Biochemist: The target is sorbitol dehydrogenase from Agrobacterium larrymoorei, and the binder is a 70-residue miniprotein.

Target sequence: MTAELSAFIRLSSILTGYSPLKLGAAAVAPTYYRLLEKVLQPAIFEALKKSASAFSAENDAQAEADVAILLKDRMLGPVLQNLITVWYTGTWSALPAEWKQQFGDSTYDITHVVSSEAYKGGLQWLAAGGHASGANHQGFAAWSLPPQGIPA

Starting binder: LRRFFLRLAIKMVKKNLREARANHRGIMRSGKYPESAVRAAEDQISSKEGVLEMLQDQLAAAIAAGDDDD

The predicted pose of the binder on its target:
Amino acid sequence: MTAELSAFIRLSSILTGYSPLKLGAAAVAPTYYRLLEKVLQPAIFEALKKSASAFSAENDAQAEADVAILLKDRMLGPVLQNLITVWYTGTWSALPAEWKQQFGDSTYDITHVVSSEAYKGGLQWLAAGGHASGANHQGFAAWSLPPQGIPA
Amino acid sequence: LRRFFLRLAIKMVKKNLREARANHRGIMRSGKYPESAVRAAEDQISSKEGVLEMLQDQLAAAIAAGDDDD
């Protein structure tokens, strides 16, 4: 796993509250990384990567505070908000028209389901409520309730 | 900051759900879409409603636990 993908997973962990191990075990993490590379102009994607790499590796509380500050950034904040949506729903939401007027449009920045695997993976992972032992285990399927049922 | 991030996730999923409902209304008003597209739009709504419920439960649990967060 590259340092850039690791930093992306840690950023995603802070945004979602799921551990880096659980997110790293989700097959969709590299897919969401490449999604951002595709939907963002290169300079903006580089700025996101630079910010994610700058968070403290040893001080989780400081990293969380820095992510909360980054959410206020006019350029990267809305990107982080839509990243939250994609993790929970498998859906990329187009950045707002006002954002595009200021920072530029991109051909692939359109609202869409990222892939059938992202949609299914996100839903299964989140519906399990963190009960699953890991993505490579049948932890999601080990729950006795249907995906729409309430786990414990 | 856990409650902060949970509240933000709830806000974002609510926005995403409103968009999914608007898309479904557009599909139904058109009448041109195949049954598979109608079902996909309905599945989108149902899926996001499930995610929202899960997040709201997690926030309630965090509040009840008295987590030193925010």

How does the starting design sit?

Structural biologist: Every structure here is predicted, and every verdict on binding is computed from those structures rather than measured. The binder lays two helices against a largely helical surface. Its Leu1 rests on target Glu64 and Ala65, while Phe4, Phe5 and Leu8 of its first helix cover a hydrophobic patch around target Leu71. Binder Ala9 joins Val51, Met54 and Leu55 of the second helix around target Tyr88. Binder Asn16 and Lys48 hydrogen-bond to target Ser93 and Thr91, respectively.

Biochemist: What do N23H and Q58K do in the first trial?

Structural biologist: They are predicted to strengthen binding, so both carry forward into the current lead. Binder position 23, in the first helix, has no stable target contact as either residue. In the second helix, Gln58 grazes target Tyr18, whereas Lys58 finds no lasting partner. The binder shifts its seating, but these contacts don't explain the gain.

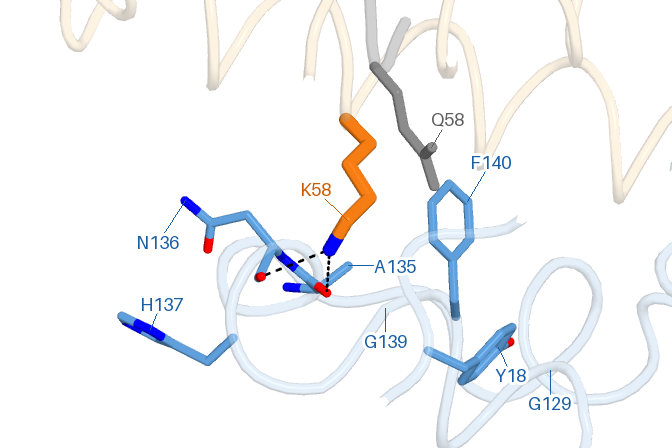
Q58K near target Tyr18, with the old side chain gray, the new one orange and target residues blue. Here and below, any dashes link polar atoms that lie close in one sampled model; the description keeps to bonds found in a majority of the models.

Biochemist: How about L1M with D57Q?

Structural biologist: Predicted affinity is essentially unchanged, and the current lead stays. Binder Leu1 sits against target Glu64 and Ala65, while Met1 only brushes Glu64 and Ala68, and binder Phe5 slips off Ala68. Binder position 57 engages the target in neither version. The tip of the chain seems to tolerate looser packing.

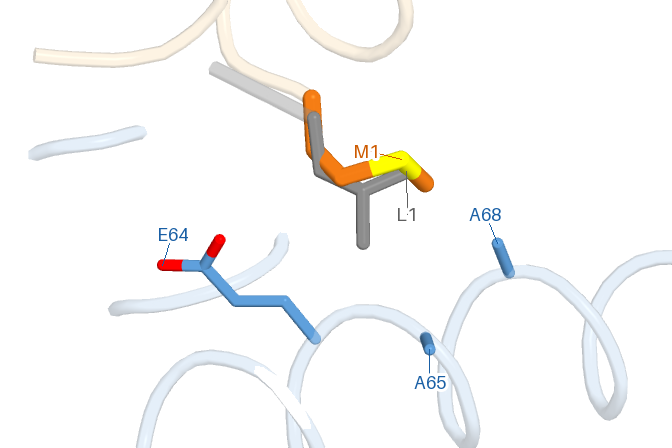
L1M beside target Glu64, Ala65 and Ala68.

Biochemist: What happens with Q44T and V51A, both in the second helix?

Structural biologist: Predicted affinity decreases sharply. Binder Gln44 skims target Thr91, Val113 and Tyr119, and Thr44 gains a hydrogen bond to Tyr119. However, binder Val51 lies against target Tyr88 and Gln124, and the shorter alanine reaches only Gln124. Losing nonpolar contact with the aromatic ring probably outweighs the new bond, though the edits aren't tested separately.

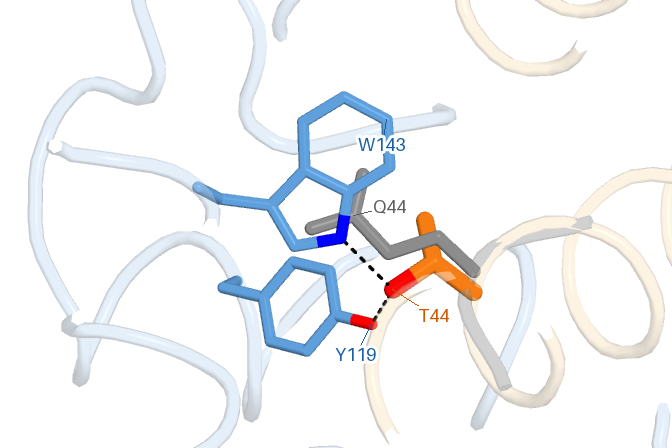
Q44T with target Tyr119 and Trp143, the old binder overlaid on the new pose.

Biochemist: And L6I with V51Y?

Structural biologist: That pair is strongly disfavored by the calculation, and the binder can no longer be placed reliably. In the current lead, Leu6 has no persistent target contact, while Val51 fits against target Tyr88 and Gln124. Tyrosine may be too large for that space, but there are no dependable new contacts to check.

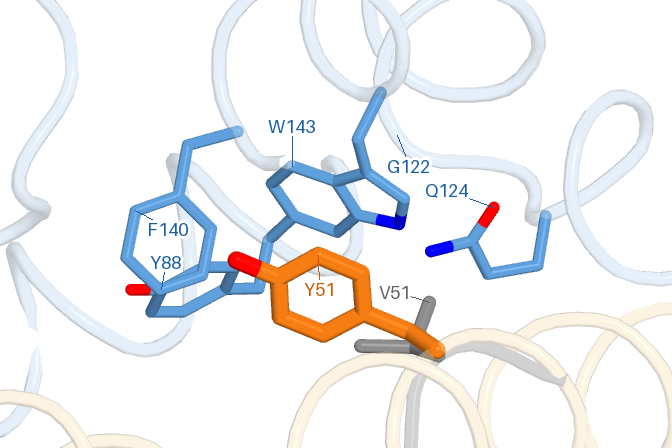
V51Y overlaid on the earlier pose, near target Tyr88, Gln124 and Trp143.

Biochemist: What comes of L8M and A9L in the first helix?

Structural biologist: They are predicted to weaken binding greatly, leaving no trustworthy arrangement of the complex. Beforehand, binder Leu8 meets target Leu71 and Ile84, and binder Ala9 sets its methyl group against target Tyr88. A leucine at position 9 could crowd that ring, although trading branched Leu8 for flexible methionine may also cost something.

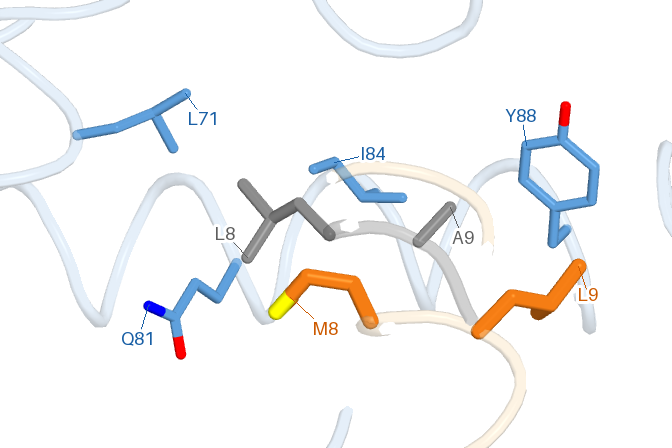
L8M and A9L with target Leu71, Gln81, Ile84 and Tyr88.

Biochemist: How do S47N and K58R fare?

Structural biologist: The variant is predicted to bind about as tightly as the current lead, so neither edit is kept. Binder Ser47 lightly touches target Gln124, whereas Asn47 leans on target Tyr119 and hydrogen-bonds to it. Binder Arg58 adds a hydrogen bond to target Tyr18 that Lys58 lacks. Such bonds may merely repay the cost of taking polar groups away from water.

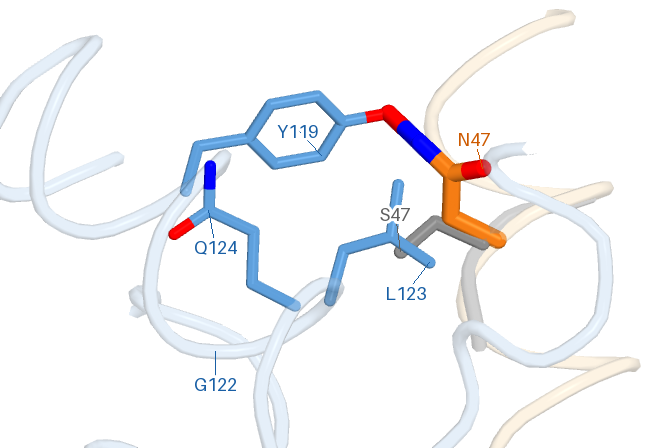
S47N near target Tyr119 and Gln124.

Biochemist: What about F4L together with Q44N?

Structural biologist: This design is predicted to bind far more weakly. Binder Phe4 covers target Ala68 and Leu71, but Leu4 hardly reaches Ala68. Binder Asn44 retains only a glancing contact with target Tyr119, and binder Leu8 picks up target Gln81 as the pose moves. Because Gln44 makes only faint contacts to begin with, losing the broad phenylalanine ring is the likelier cause.

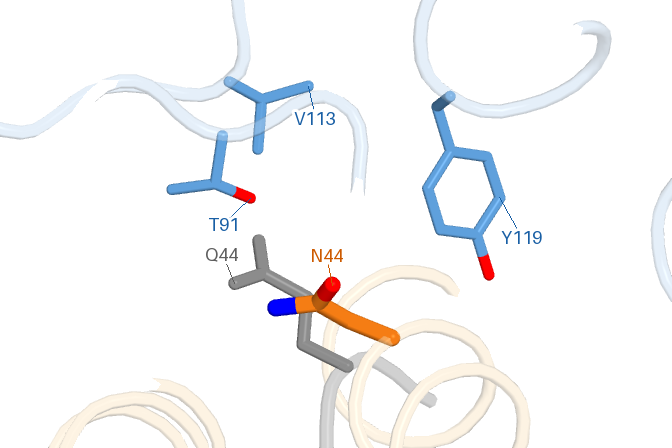
Q44N with target Thr91, Val113 and Tyr119.

Biochemist: Suppose the edits are A9M and N16Y?

Structural biologist: Predicted affinity decreases steeply, and no credible pose emerges. In the current lead, Ala9 abuts target Tyr88 and Asn16 abuts target Thr85. Both replacements are much larger, so either might hold the first helix away from the target.

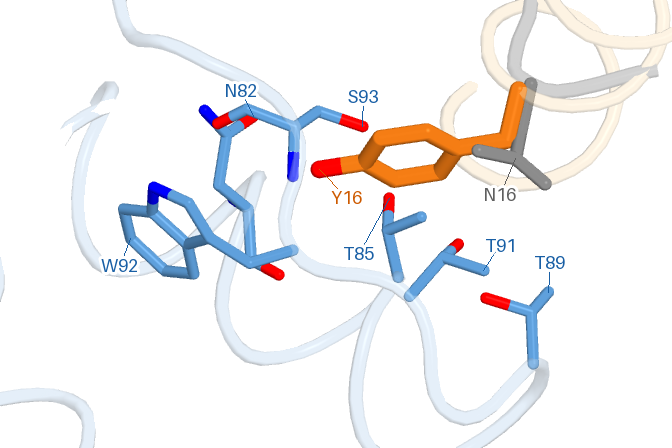
N16Y overlaid on the earlier pose, near target Thr85, Thr89 and Ser93.

Biochemist: And A9Q paired with Q44I?

Structural biologist: They are predicted to weaken binding. Binder Gln9 trades alanine's contact with target Tyr88 for packing against target Thr16 and hydrogen bonds to the backbone of target Leu15 and Thr16. Binder Ile44 replaces glutamine's light touches with packing against target Tyr119 and Trp143, and binder Ser47 now meets target Trp125. A long side chain at position 9 may force a poorer seating that the added contacts can't offset.

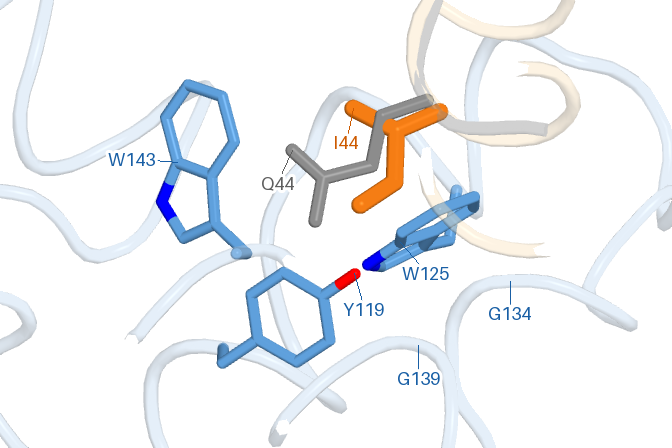
Q44I with target Tyr119, Trp125 and Trp143, the old binder overlaid on the new pose.

Biochemist: What does the trial with F5I and Q44F show?

Structural biologist: It is heavily disfavored by the calculation. Binder Phe5 spans target Ile14, Leu15, Val67, Ala68 and Leu71, while isoleucine keeps just Leu15 and Leu71. Its neighbors move too, with Phe4 leaving target Ala68 and Leu8 exchanging target Leu71 for Gln81. Binder Phe44 settles against target Tyr119 and Trp143, but that apparently can't compensate for an underfilled hydrophobic patch.

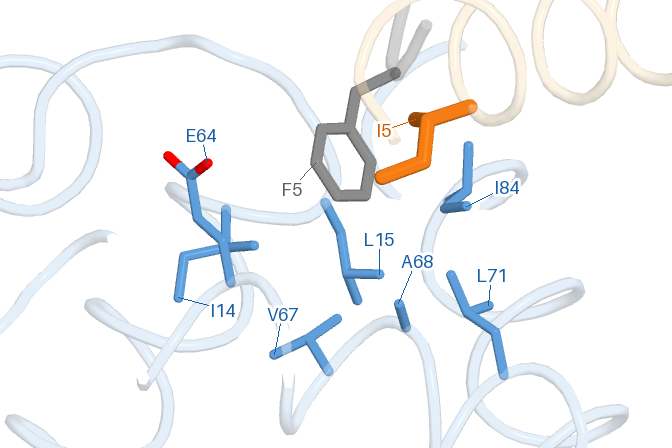
F5I among target Ile14, Leu15, Val67, Ala68 and Leu71.

Biochemist: Where do E19K and G50N leave things?

Structural biologist: Predicted affinity decreases. Binder Glu19, in the first helix, has a faint contact with target Ser93 that lysine loses. Position 50, in the second helix, has no regular target partner as glycine or asparagine. The pose moves, and the charge reversal might matter, but the contacts offer little explanation.

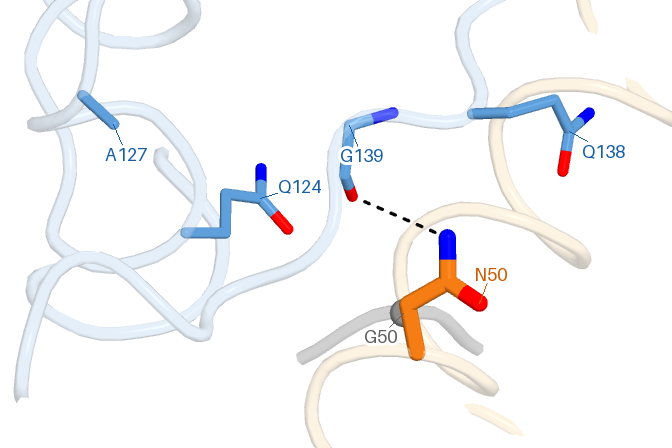
G50N near target Gln124, Ala127, Gln138 and Gly139.

Biochemist: What is the effect of V13W and D43V?

Structural biologist: They are predicted to weaken binding severely, with the binder's placement left uncertain. In the current lead, Val13 on the first helix presses against target Tyr88, while Asp43 on the second just grazes target Tyr119. Crowding by the bulky tryptophan is plausible, though valine is also a poor helix former and could contribute at position 43.

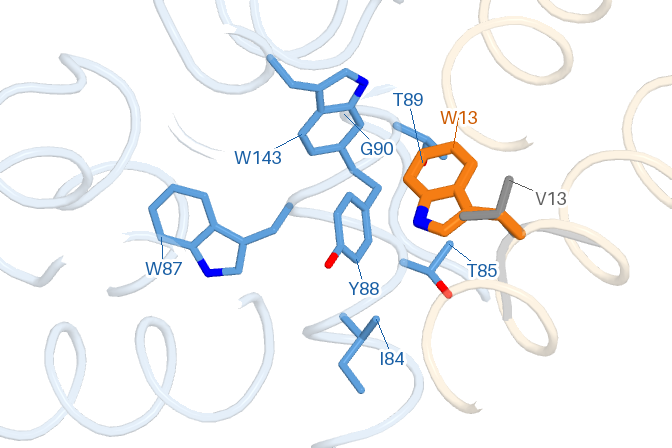
V13W overlaid on the earlier pose, near target Thr85, Tyr88 and Thr89.

Biochemist: How does F5L with M54W compare?

Structural biologist: It is predicted to bind much more weakly than the current lead. Of the target residues under binder Phe5, leucine retains only Leu15, and binder Phe4 loses both target Ala68 and Leu71. Binder position 54 switches from target Ala127 to Tyr18 on becoming tryptophan. That may share the blame, but leucine and isoleucine at position 5 both suggest that hydrophobicity can't substitute for the ring's size and shape.

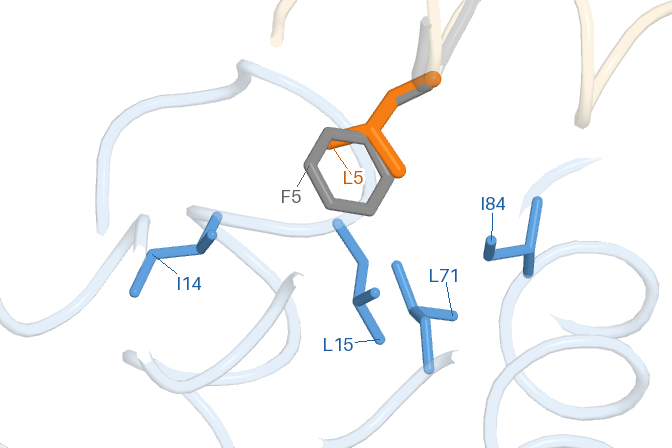
F5L with target Ile14, Leu15, Leu71 and Ile84, the old binder overlaid on the new pose.

Biochemist: What about L1Y and K48L?

Structural biologist: Predicted affinity decreases greatly. Binder Tyr1 keeps leucine's contacts with target Glu64 and Ala65 and adds Ala68. In the second helix, Leu48 rests on target Thr89 just as Lys48 does. The contacts don't account for the drop, though the lost charge or the bulkier terminus might.

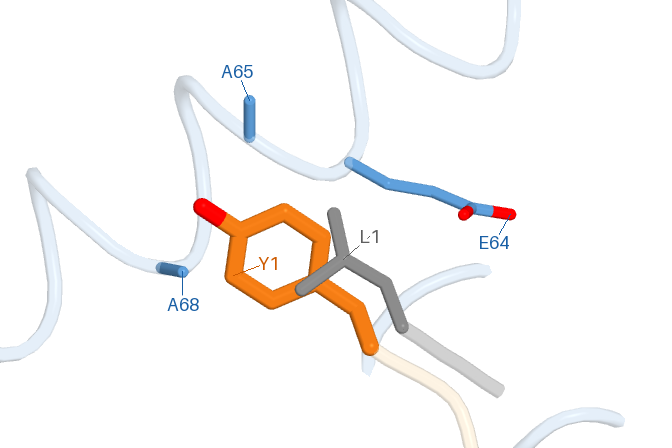
L1Y beside target Glu64, Ala65 and Ala68.

Biochemist: And N16H combined with S47L?

Structural biologist: The combination is strongly disfavored by the calculation. Binder His16 keeps asparagine's contact with target Thr85 and adds packing and a hydrogen bond at target Ser93. Binder Leu47 lies against target Thr89 and Tyr119, where serine only brushes Gln124. Yet binder Val13 comes off target Tyr88, so the larger side chains may gain local contacts by displacing a more valuable one.

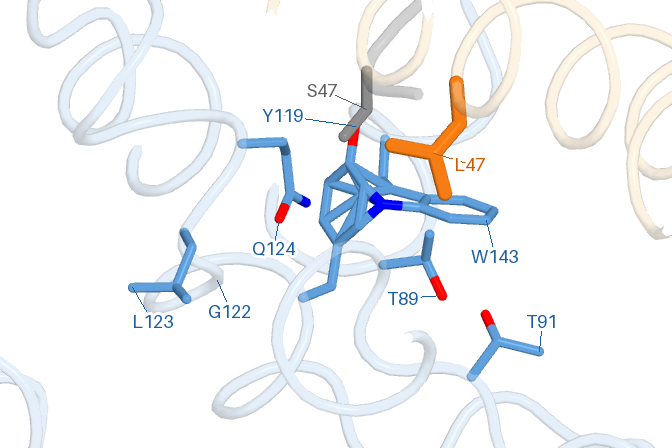
S47L with target Thr89, Tyr119 and Gln124.

Biochemist: What do N16S and D57E do?

Structural biologist: They are predicted to strengthen binding, and both join the current lead. Binder Asn16 packs against target Thr85, whereas Ser16 only skims Thr85, Thr89 and Thr91. Binder position 57 still has no stable target contact. As the pose adjusts, binder Glu19 gains a hydrogen bond to target Ser93. A smaller residue at 16 may let the helix settle better, which fits the tyrosine and histidine results, but D57E could contribute too.

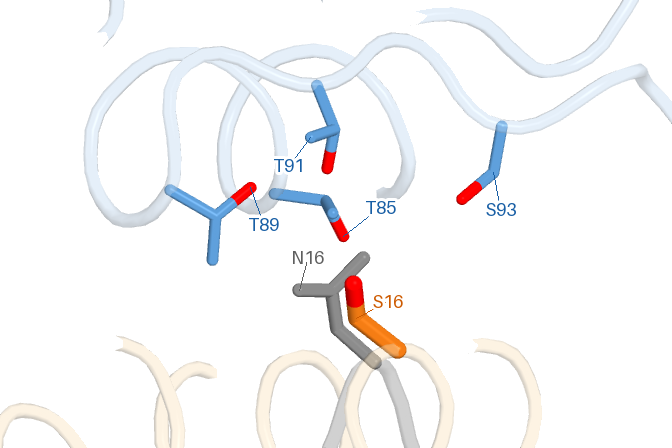
N16S with target Thr85, Thr89, Thr91 and Ser93.

Biochemist: Which design comes out best overall?

Structural biologist: The one carrying N16S, N23H, D57E and Q58K. It is predicted to bind far more tightly than the start, with a confidently modelled interface in which binder Lys58 now hydrogen-bonds to target Tyr18.

Final binder: LRRFFLRLAIKMVKKSLREARAHHRGIMRSGKYPESAVRAAEDQISSKEGVLEMLQEKLAAAIAAGDDDD

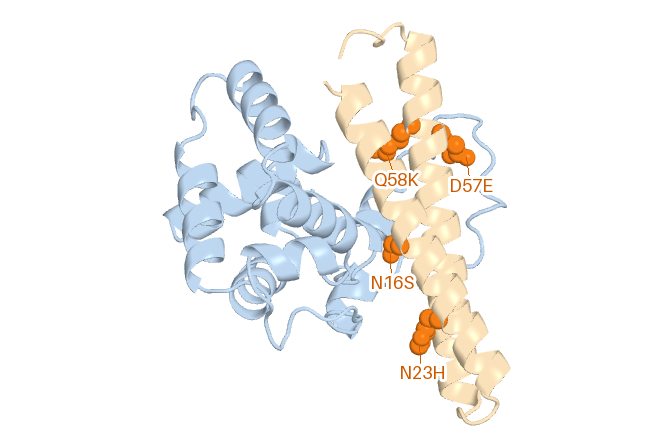
The whole final complex, with the target pale blue, the binder pale orange and side chains that differ from the start as orange spheres.

Biochemist: So what does this target want from a binder?

Structural biologist: Since the edits come in pairs, individual preferences are inferences. The predictions favor close nonpolar packing at two sites. The patch around target Leu15, Ala68 and Leu71 suits aromatic rings at binder positions 4 and 5, supported by Leu8. Target Tyr88 suits compact side chains, binder Ala9, Val13 and Val51, flanked by Met54 and Leu55. Along the polar edge, from target Thr85 to Ser93, the favored design has a small serine at 16 and a hydrogen-bonding glutamate at 19.

The predictions disfavor replacing either ring with an aliphatic side chain, enlarging binder positions 9, 13 or 16, and making Val51 smaller or much larger. They also give no reason to chase extra contacts with target Tyr119 or Trp143 at the expense of the packing around Leu71 and Tyr88.